# Designing a minibinder for an Acidilobus nucleotidyltransferase-like protein

Our target is a nucleotidyltransferase-like protein from Acidilobus.

Target sequence: MVSRKAFAQAIRMLTSNNVKFTLIGGSVIAIAVGASDLGDDVDLFAESPNVIDNEDAYRAMAEANSWDYGQTWLGTPRITMLVEGEEVPVELYDNLYDFYVPEDFISSARRVEVEGVKVKSIGVEHYLVLKARAGREQDEEALKEIGGLVKGGRLRVDRGRVEELAGEFDERQVILRRLREHGII

Starting binder: RRRRRSSGDSRWYTPEQREQMKELFEEFMREYMEEQGIEGDPPDFPLSTPAPPSPAQDRYREKLKELLR

Predicted starting complex, target first:
């Protein structure tokens, strides 16, 4: 589990190395509910430098900091940082294969604050649409957990916004069905 | 010339580029399964786990770079 302090320092160090990115993974939800731990890893949409064209730059950054460098299954960088005495796995993504984040999800992202560090993040509704679209077994388990947060009053979800965002995908009907099945909308 | 941008197209790659990238990934998976001696259909990957080193993935990453140049 990645602590709030280690998460914040990881964001700071990536920013200081001139990486531009937007937060897109399960930490979006964890931050929104004020969780003490922000998940098992940090998932980022890489805006600059491009992760396909600049593999050598990302590897050099990791080597300069004695961080472990590897790849995601999609072939983008997976960097395990050592910060605040913790290993922080960071996965940097681009729109490859069946993974797709619409441009307006990134351009409309807003800053959130963790331990005094600001990070650009997609919204809760954006995350839910992407997760429901993916539909893998691990995504199903995440949606079930989030459904519990919604039922428990821990997380508010703007249904109209979700319906609007789902409309950006051909899979709109499937996305909305999955979210309704979990009591999220 | 920057290949990752098309004149007037989305910077998230054109539909044609996305289809080509999908084909490259599927080729990678077929080659990877052959390297590992795995029969049948490609499994769903756990995206949250690191990919192990593989010559098939090395070729895939190089082809992606070429496609986007």
């Amino acid at each position: 589990m990645v602590s709030r302090k280690a998460f914040a320092q990881a964001i700071r160090m990536l920013t200081s190395n001139n990486v531009k990115f937007t937060l897109i993974g399960g930490s979006v939800i964890a931050i929104a509910v004020g969780a003490s731990d922000l998940g098992d890893d940090v998932d980022l949409f890489a805006e600059s430098p491009n992760v396909i064209d600049n593999e050598d730059a990302y590897r050099a950054m990791a080597e300069a900091n004695s961080w472990d460098y590897g790849q995601t299954w999609l072939g983008t960088p997976r960097i395990t940082m050592l910060v605040e005495g913790e290993e922080v796995p960071v996965e940097l993504y681009d729109n490859l294969y069946d993974f797709y984040v619409p441009e307006d999800f990134i351009s409309s992202a807003r800053r959130v604050e963790v331990e005094g560090v600001k990070v650009k993040s997609i919204g809760v509704e954006h995350y839910l649409v992407l997760k429901a679209r993916a539909g893998r077994e691990q995504d199903e388990e995440a949606l079930k957990e989030i459904g519990g947060l919604v039922k428990g009053g821990r997380l508010r979800v703007d249904r109209g916004r979700v319906e609007e965002l789902a409309g950006e995908f051909d899979e709109r009907q499937v996305i909305l069905r999955r979210l309704r099945e979990h009591g999220i909308i | 010339r920057r290949r990752r941008r098309s004149s007037g197209d989305s910077r998230w790659y054109t539909p044609e580029q996305r289809e080509q990238m999908k084909e490259l990934f599927e080729e990678f998976m077929r080659e990877y399964m052959e390297e590992q001696g795995i029969e049948g259909d490609p499994p769903d990957f756990p995206l949250s786990t690191p990919a192990p080193p593989s010559p098939a993935q090395d070729r895939y990453r190089e082809k992606l770079k070429e496609l986007l140049r």

Every structure here is modelled, and every verdict on binding is a prediction drawn from those models rather than a measurement.

## The binder's first helix and its flanking loops

For the first mutant, Y32F with L47A, predicted binding deteriorates sharply. In the starting design, our reference, binder Y32 rests against target W73, and binder L47 against target R136. The edits remove a hydroxyl and most of a leucine side chain. The mutant cannot be placed reliably on the target, so we can't tell which loss matters.

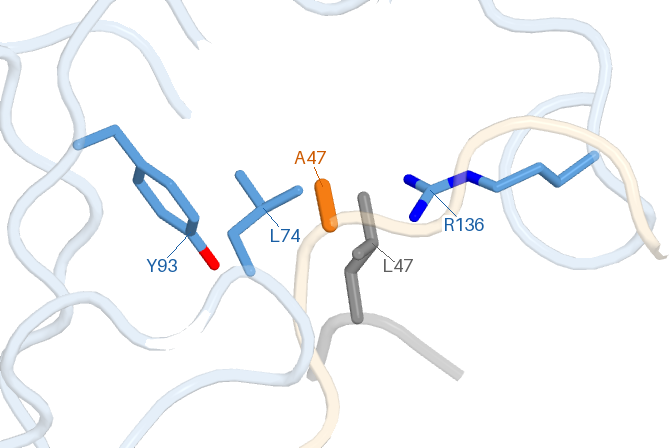
L47A near target L74, Y93 and R136, with the old side chain gray, the new one orange and the target's residues blue. These views use one predicted model apiece and draw its polar contacts as dashes; only those that persist from model to model count as bonds in the text.

I'd call W12R with F25K, L47F and P50S a heavy loser in predicted binding. In the reference, binder W12 nestles among target F45, Y100, P102, E103 and I106, and binder F25 covers target L74 and Y97. Binder L47 and P50 meet target R136 and R78, respectively. No trustworthy pose emerges, plausibly because charged side chains replace aromatic rings on largely nonpolar surfaces.

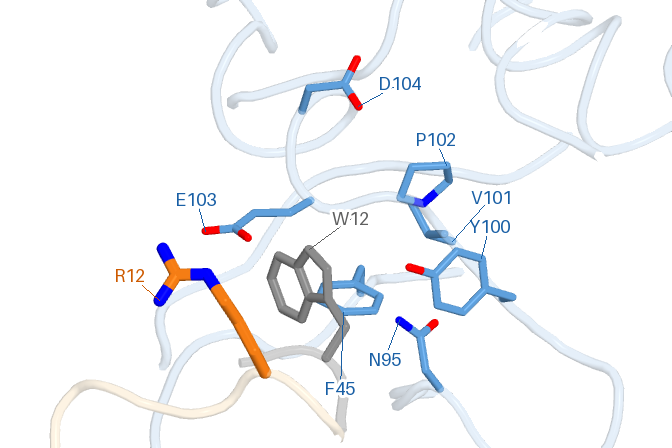
W12R overlaid on the reference pose, near target F45, Y100, P102 and E103.

The R11H, S48G mutant is predicted to bind more strongly. Binder R11 has no stable partner, but histidine lies against target F45, E47 and D94. It hydrogen-bonds to D94 and the E47 backbone, while its own backbone bonds to target N95. Binder position 48 only grazes the target before and after, and binder M29 leaves target W73. I suspect the compact, polar ring explains the gain, though it isn't tested alone. Both edits enter the reference.

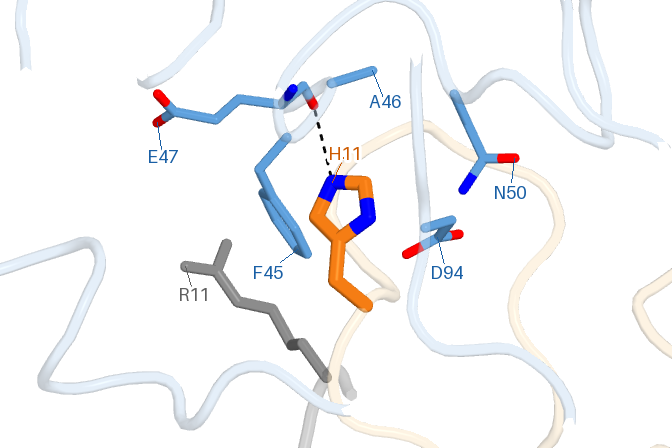
R11H near target F45, E47, N50 and D94, with the old binder overlaid on the new pose.

## The second helix and the target's E55 surface

With F45Y, T49H, A51I and R61Y, modelled binding deteriorates. In the binder's long loop, Y45 gains hydrogen bonds to target D98 and R136, but H49 loses threonine's bond to target W73, and I51 loses the backbone pairing with target Q71. In the second helix, binder Y61 bonds to the backbone of target V51 but gives up arginine's salt bridge to target E55. Apparently the new contacts don't repay the losses, so we keep the reference.

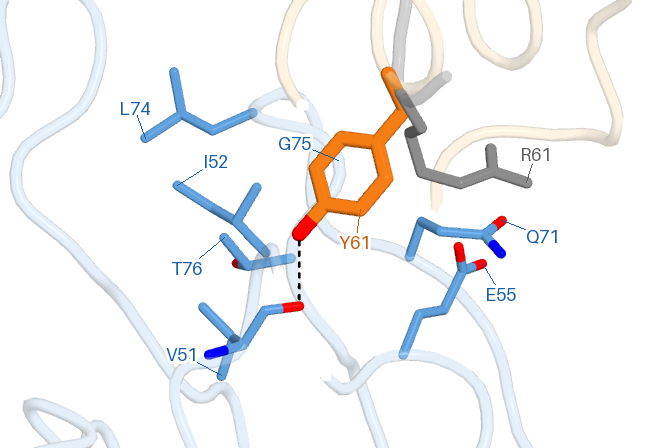
R61Y beside target V51, I52, E55 and G75.

I'd call E26D with Y60E, R61K and L68F a loser by a wide computed margin. In the reference, binder Y60 lies on target L74 and hydrogen-bonds to its backbone, binder L68 touches target I52, and binder E26 is peripheral. Lysine preserves the charge at 61, yet the model finds no convincing placement. Putting glutamate beside a leucine may be costly, but the edits can't be separated.

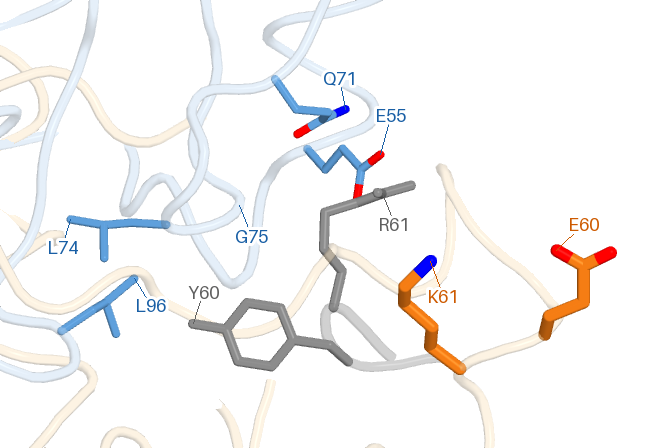
R61K and Y60E overlaid on the reference pose, near target E55, Q71, L74 and G75.

The K22V, R61L mutant is expected to bind less strongly. In the first helix, binder V22 still meets target Y97, as lysine does. Binder R61 spans target E55, Q71 and G75, whereas leucine reaches only G75 and cannot form a salt bridge. Binder Q57 also slips off target Q71. The contacts point toward position 61.

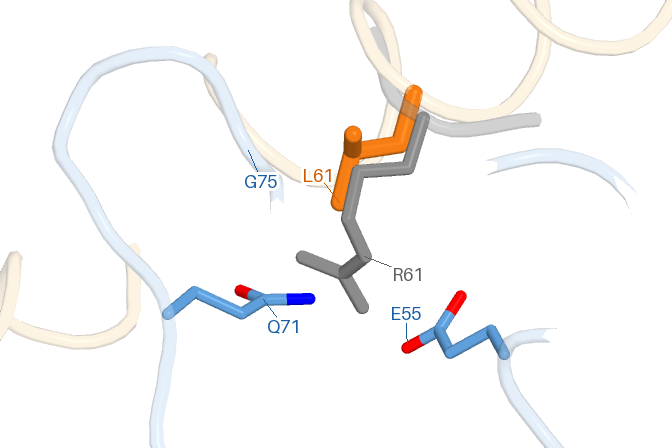
R61L beside target E55, Q71 and G75.

For F25Q with R61F, predicted binding falls steeply. Binder Q25 keeps target Y97 but loses L74, and binder F61 keeps only target G75. Binder Y60 also loses its hydrogen bond to the L74 backbone. My reading is that both helices loosen around that target leucine, while the E55 salt bridge disappears as well.

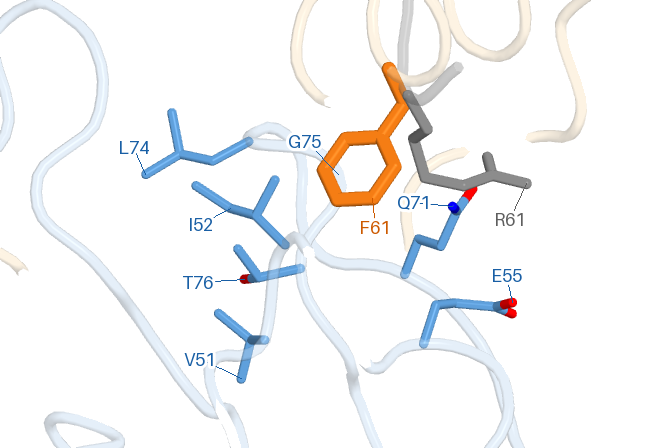
R61F near target E55, Q71, L74 and G75.

I'd call Q57M with K65R about neutral for predicted binding. Binder Q57 touches target Q71 and hydrogen-bonds to the T72 backbone, while methionine instead leans on target W73 and G75. Binder R65 preserves lysine's salt bridge to target E55 and its contact with I52. Nonpolar contact may make up for the hydrogen bond, but we carry neither edit forward.

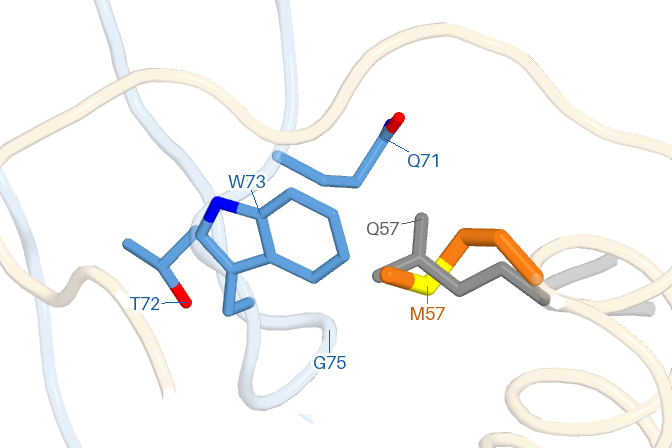
Q57M among target Q71, T72, W73 and G75.

## Around the target's W73, L74 and Y97

The F28Y, F45P mutant binds more strongly in the prediction. Binder position 28 only brushes target W73 with either ring. In the binder's loop, P45 keeps phenylalanine's contact with W73 and adds target Y97, while binder M29 and P46 also settle against W73. Proline restricts the backbone and may hold the loop in a useful shape, though the edits share the credit. This becomes our reference.

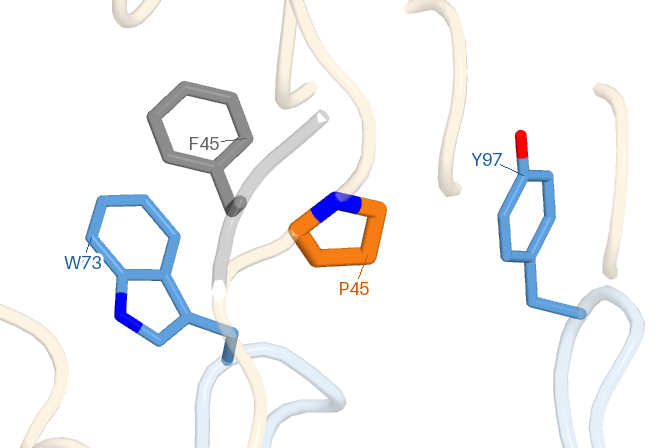
F45P beside target W73 and Y97.

For S10K with D44H, Q57L and L64P, computed binding deteriorates badly, leaving no dependable pose. Binder S10 and D44 sit at the fringe in the reference, whereas binder Q57 bonds to the target's T72 backbone and binder L64 contacts target L96. Here proline lands inside a helix, where it cannot donate the usual backbone hydrogen bond. That makes L64P my main suspect.

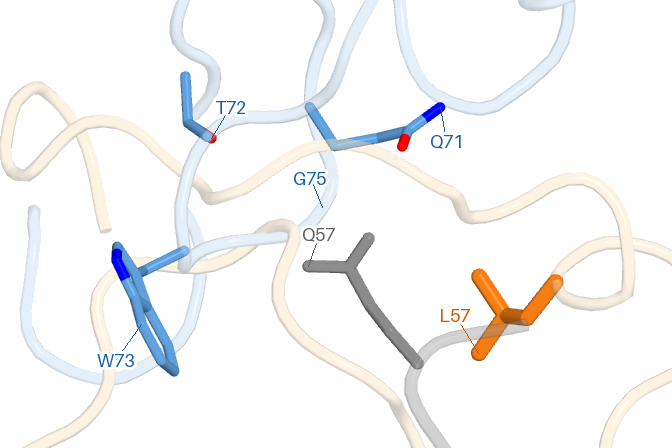
Q57L overlaid on the reference pose, near target Q71, T72, W73 and G75.

I'd call G8A with F25Y roughly a draw in modelled binding. Binder Y25 covers target L74 and Y97 just as phenylalanine does, so there seems to be room for a hydroxyl. Binder A8 loses glycine's backbone hydrogen bond to target N50, and binder P45 moves off target W73, at little apparent net cost. The reference stays.

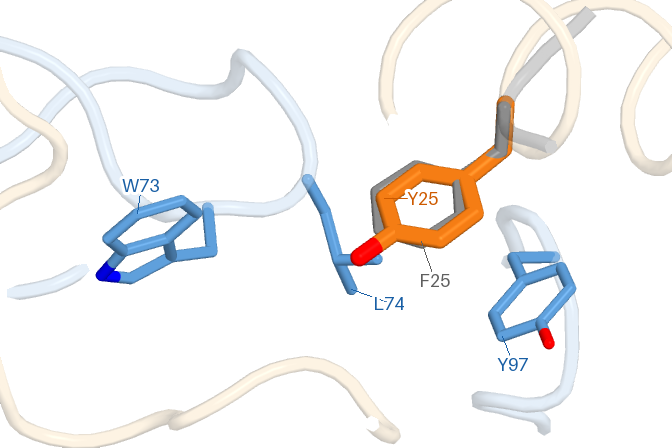
F25Y beside target W73, L74 and Y97.

## The N-terminal loop and its partners

The W12N, R61L mutant is predicted to bind far less strongly. Binder N12 hydrogen-bonds to target E103, but loses tryptophan's broad contact with target F45, Y100, P102 and I106, along with its bond to the V101 backbone. Binder L61 again lacks the E55 salt bridge. The drop is larger than for K22V with R61L, which suggests that a small amide is a poor substitute for the large ring.

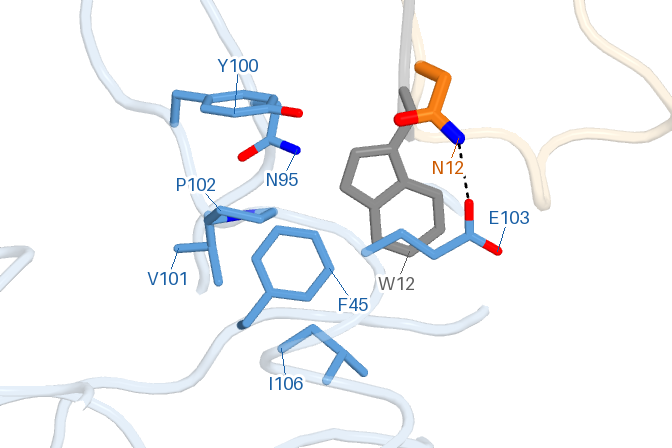
W12N among target F45, Y100, V101, P102, E103 and I106.

With Y13W, L47K, Q57A and L64K, expected binding deteriorates greatly. Binder Y13 hydrogen-bonds to target D94, while tryptophan abandons it for target I52 and the N95 backbone. Binder K47 loses leucine's hold on target L74 and R136, perhaps repelled by the arginine. Binder A57 makes no lasting contact, and binder K64, though it bonds to the L74 backbone, brings a charge beside target L96. Any of these could contribute.

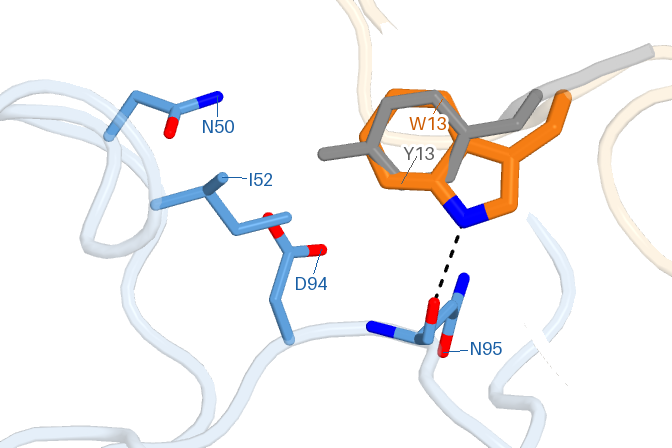
Y13W near target N50, I52, D94 and N95.

I'd call Y13H with F25M, A51K and R61A another heavy loser in the prediction. Binder H13 also trades target D94 for the N95 backbone. Binder K51 loses alanine's backbone pairing with target Q71 and its contact with W73, and binder A61 is too short to reach target E55. Binder M25 still touches target L74 and Y97, so the damage more likely comes from the other edits.

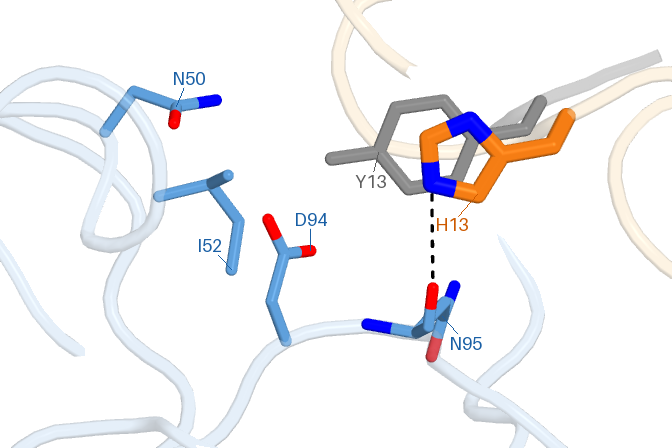
Y13H near target N50, I52, D94 and N95.

## The helices and the target's L96 and Y97

The K22V, R61L pair, now made on our current reference, is again predicted to bind less strongly. Binder V22 holds on to target Y97, while binder L61 retains target G75 and loses E55 and Q71. This time binder Q57 keeps its contact with Q71, which strengthens the case that the cost lies in arginine's own interactions.

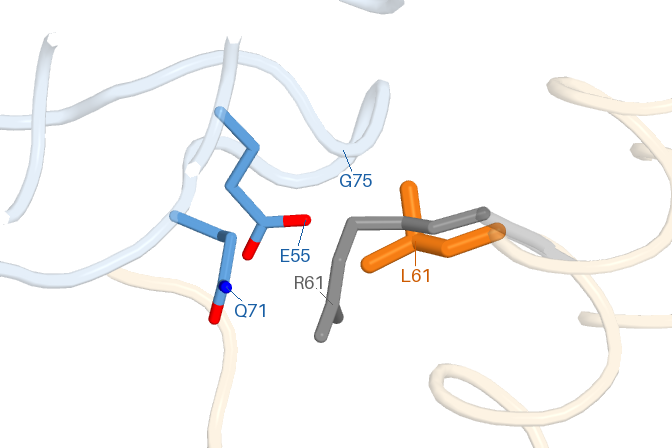
R61L next to target E55, Q71 and G75.

For F25L with E26R, Y28H and P52Y, modelled binding drops severely. In the reference, binder F25 spans target L74 and Y97, binder P52 rests on target W73, and binder E26 and Y28 only skim the surface. Losing the aromatic ring or the loop's proline could matter, but without a credible pose the contacts can't settle it.

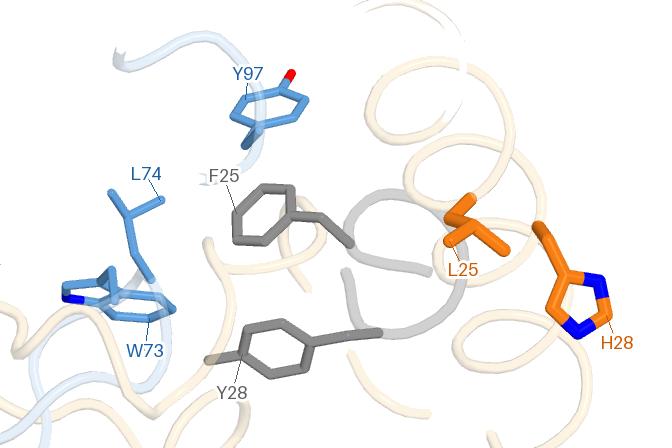
F25L and Y28H overlaid on the reference pose, near target W73, L74 and Y97.

I'd call M21F with K22V, P42I and T49L a winner for predicted binding. Binder F21 takes over methionine's contact with target L96, and binder V22 keeps target Y97. Binder position 42 has no stable partner either way, and binder L49 actually gives up threonine's hydrogen bond to target W73. Phenylalanine may fit L96 more snugly, but the contacts don't clearly explain the gain. Finding K22V here further implicates R61L in the earlier losses. All four edits are kept.

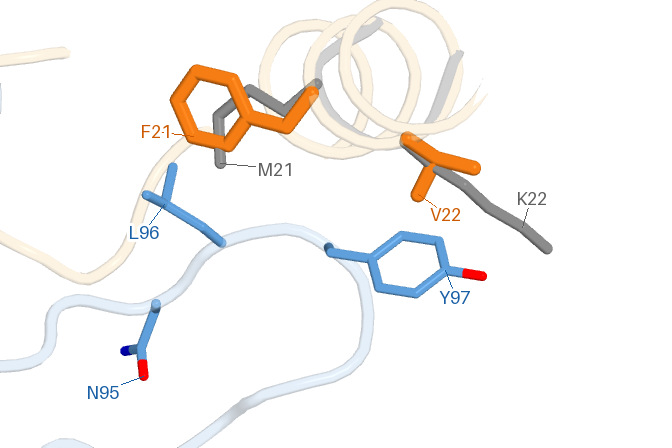
M21F and K22V beside target N95, L96 and Y97.

## What this target asks of a binder

That last mutant is the best overall, with a confidently modelled interface and predicted binding far better than the start. It carries R11H, M21F, K22V, F28Y, P42I, F45P, S48G and T49L.

Final binder: RRRRRSSGDSHWYTPEQREQFVELFEEYMREYMEEQGIEGDIPDPPLGLPAPPSPAQDRYREKLKELLR

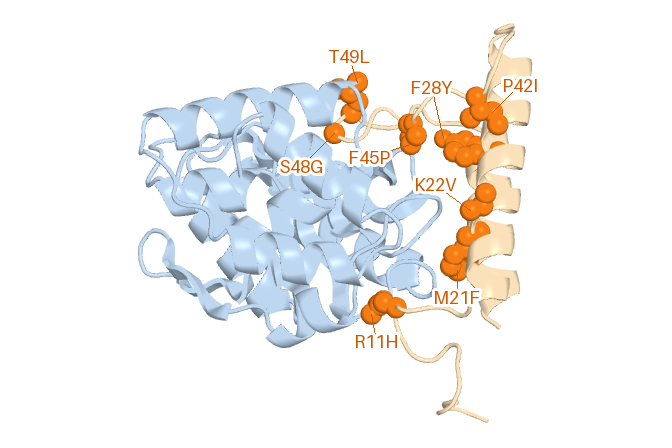
The final complex, with the target pale blue, the binder pale orange and the side chains that differ from the start as orange spheres.

In the binder's N-terminal loop, the predictions favor a run of rings: histidine at 11 to bond with target E47 and D94, tryptophan at 12 to cover the patch around target F45 and Y100, and tyrosine at 13 to reach target D94 and N50.

Along the target's W73, L74, L96 and Y97, they favor nonpolar side chains. The binder supplies F21, V22, phenylalanine or tyrosine at 25, L47 and L64. Its proline-rich loop runs along W73, with a small alanine at 51 pairing backbones with target Q71.

In the second helix, they favor Y60 against target L74, arginine at 61, and lysine or arginine at 65, with both positive charges facing target E55. Every mutant that replaces R61 is predicted to bind less well, even the one with lysine, although each carries other edits too.

With the same caution about combined edits, the predictions argue against charged or small polar side chains at binder positions 12 and 25, bulk at 51, proline inside the second helix, and giving up the arginine that meets target E55.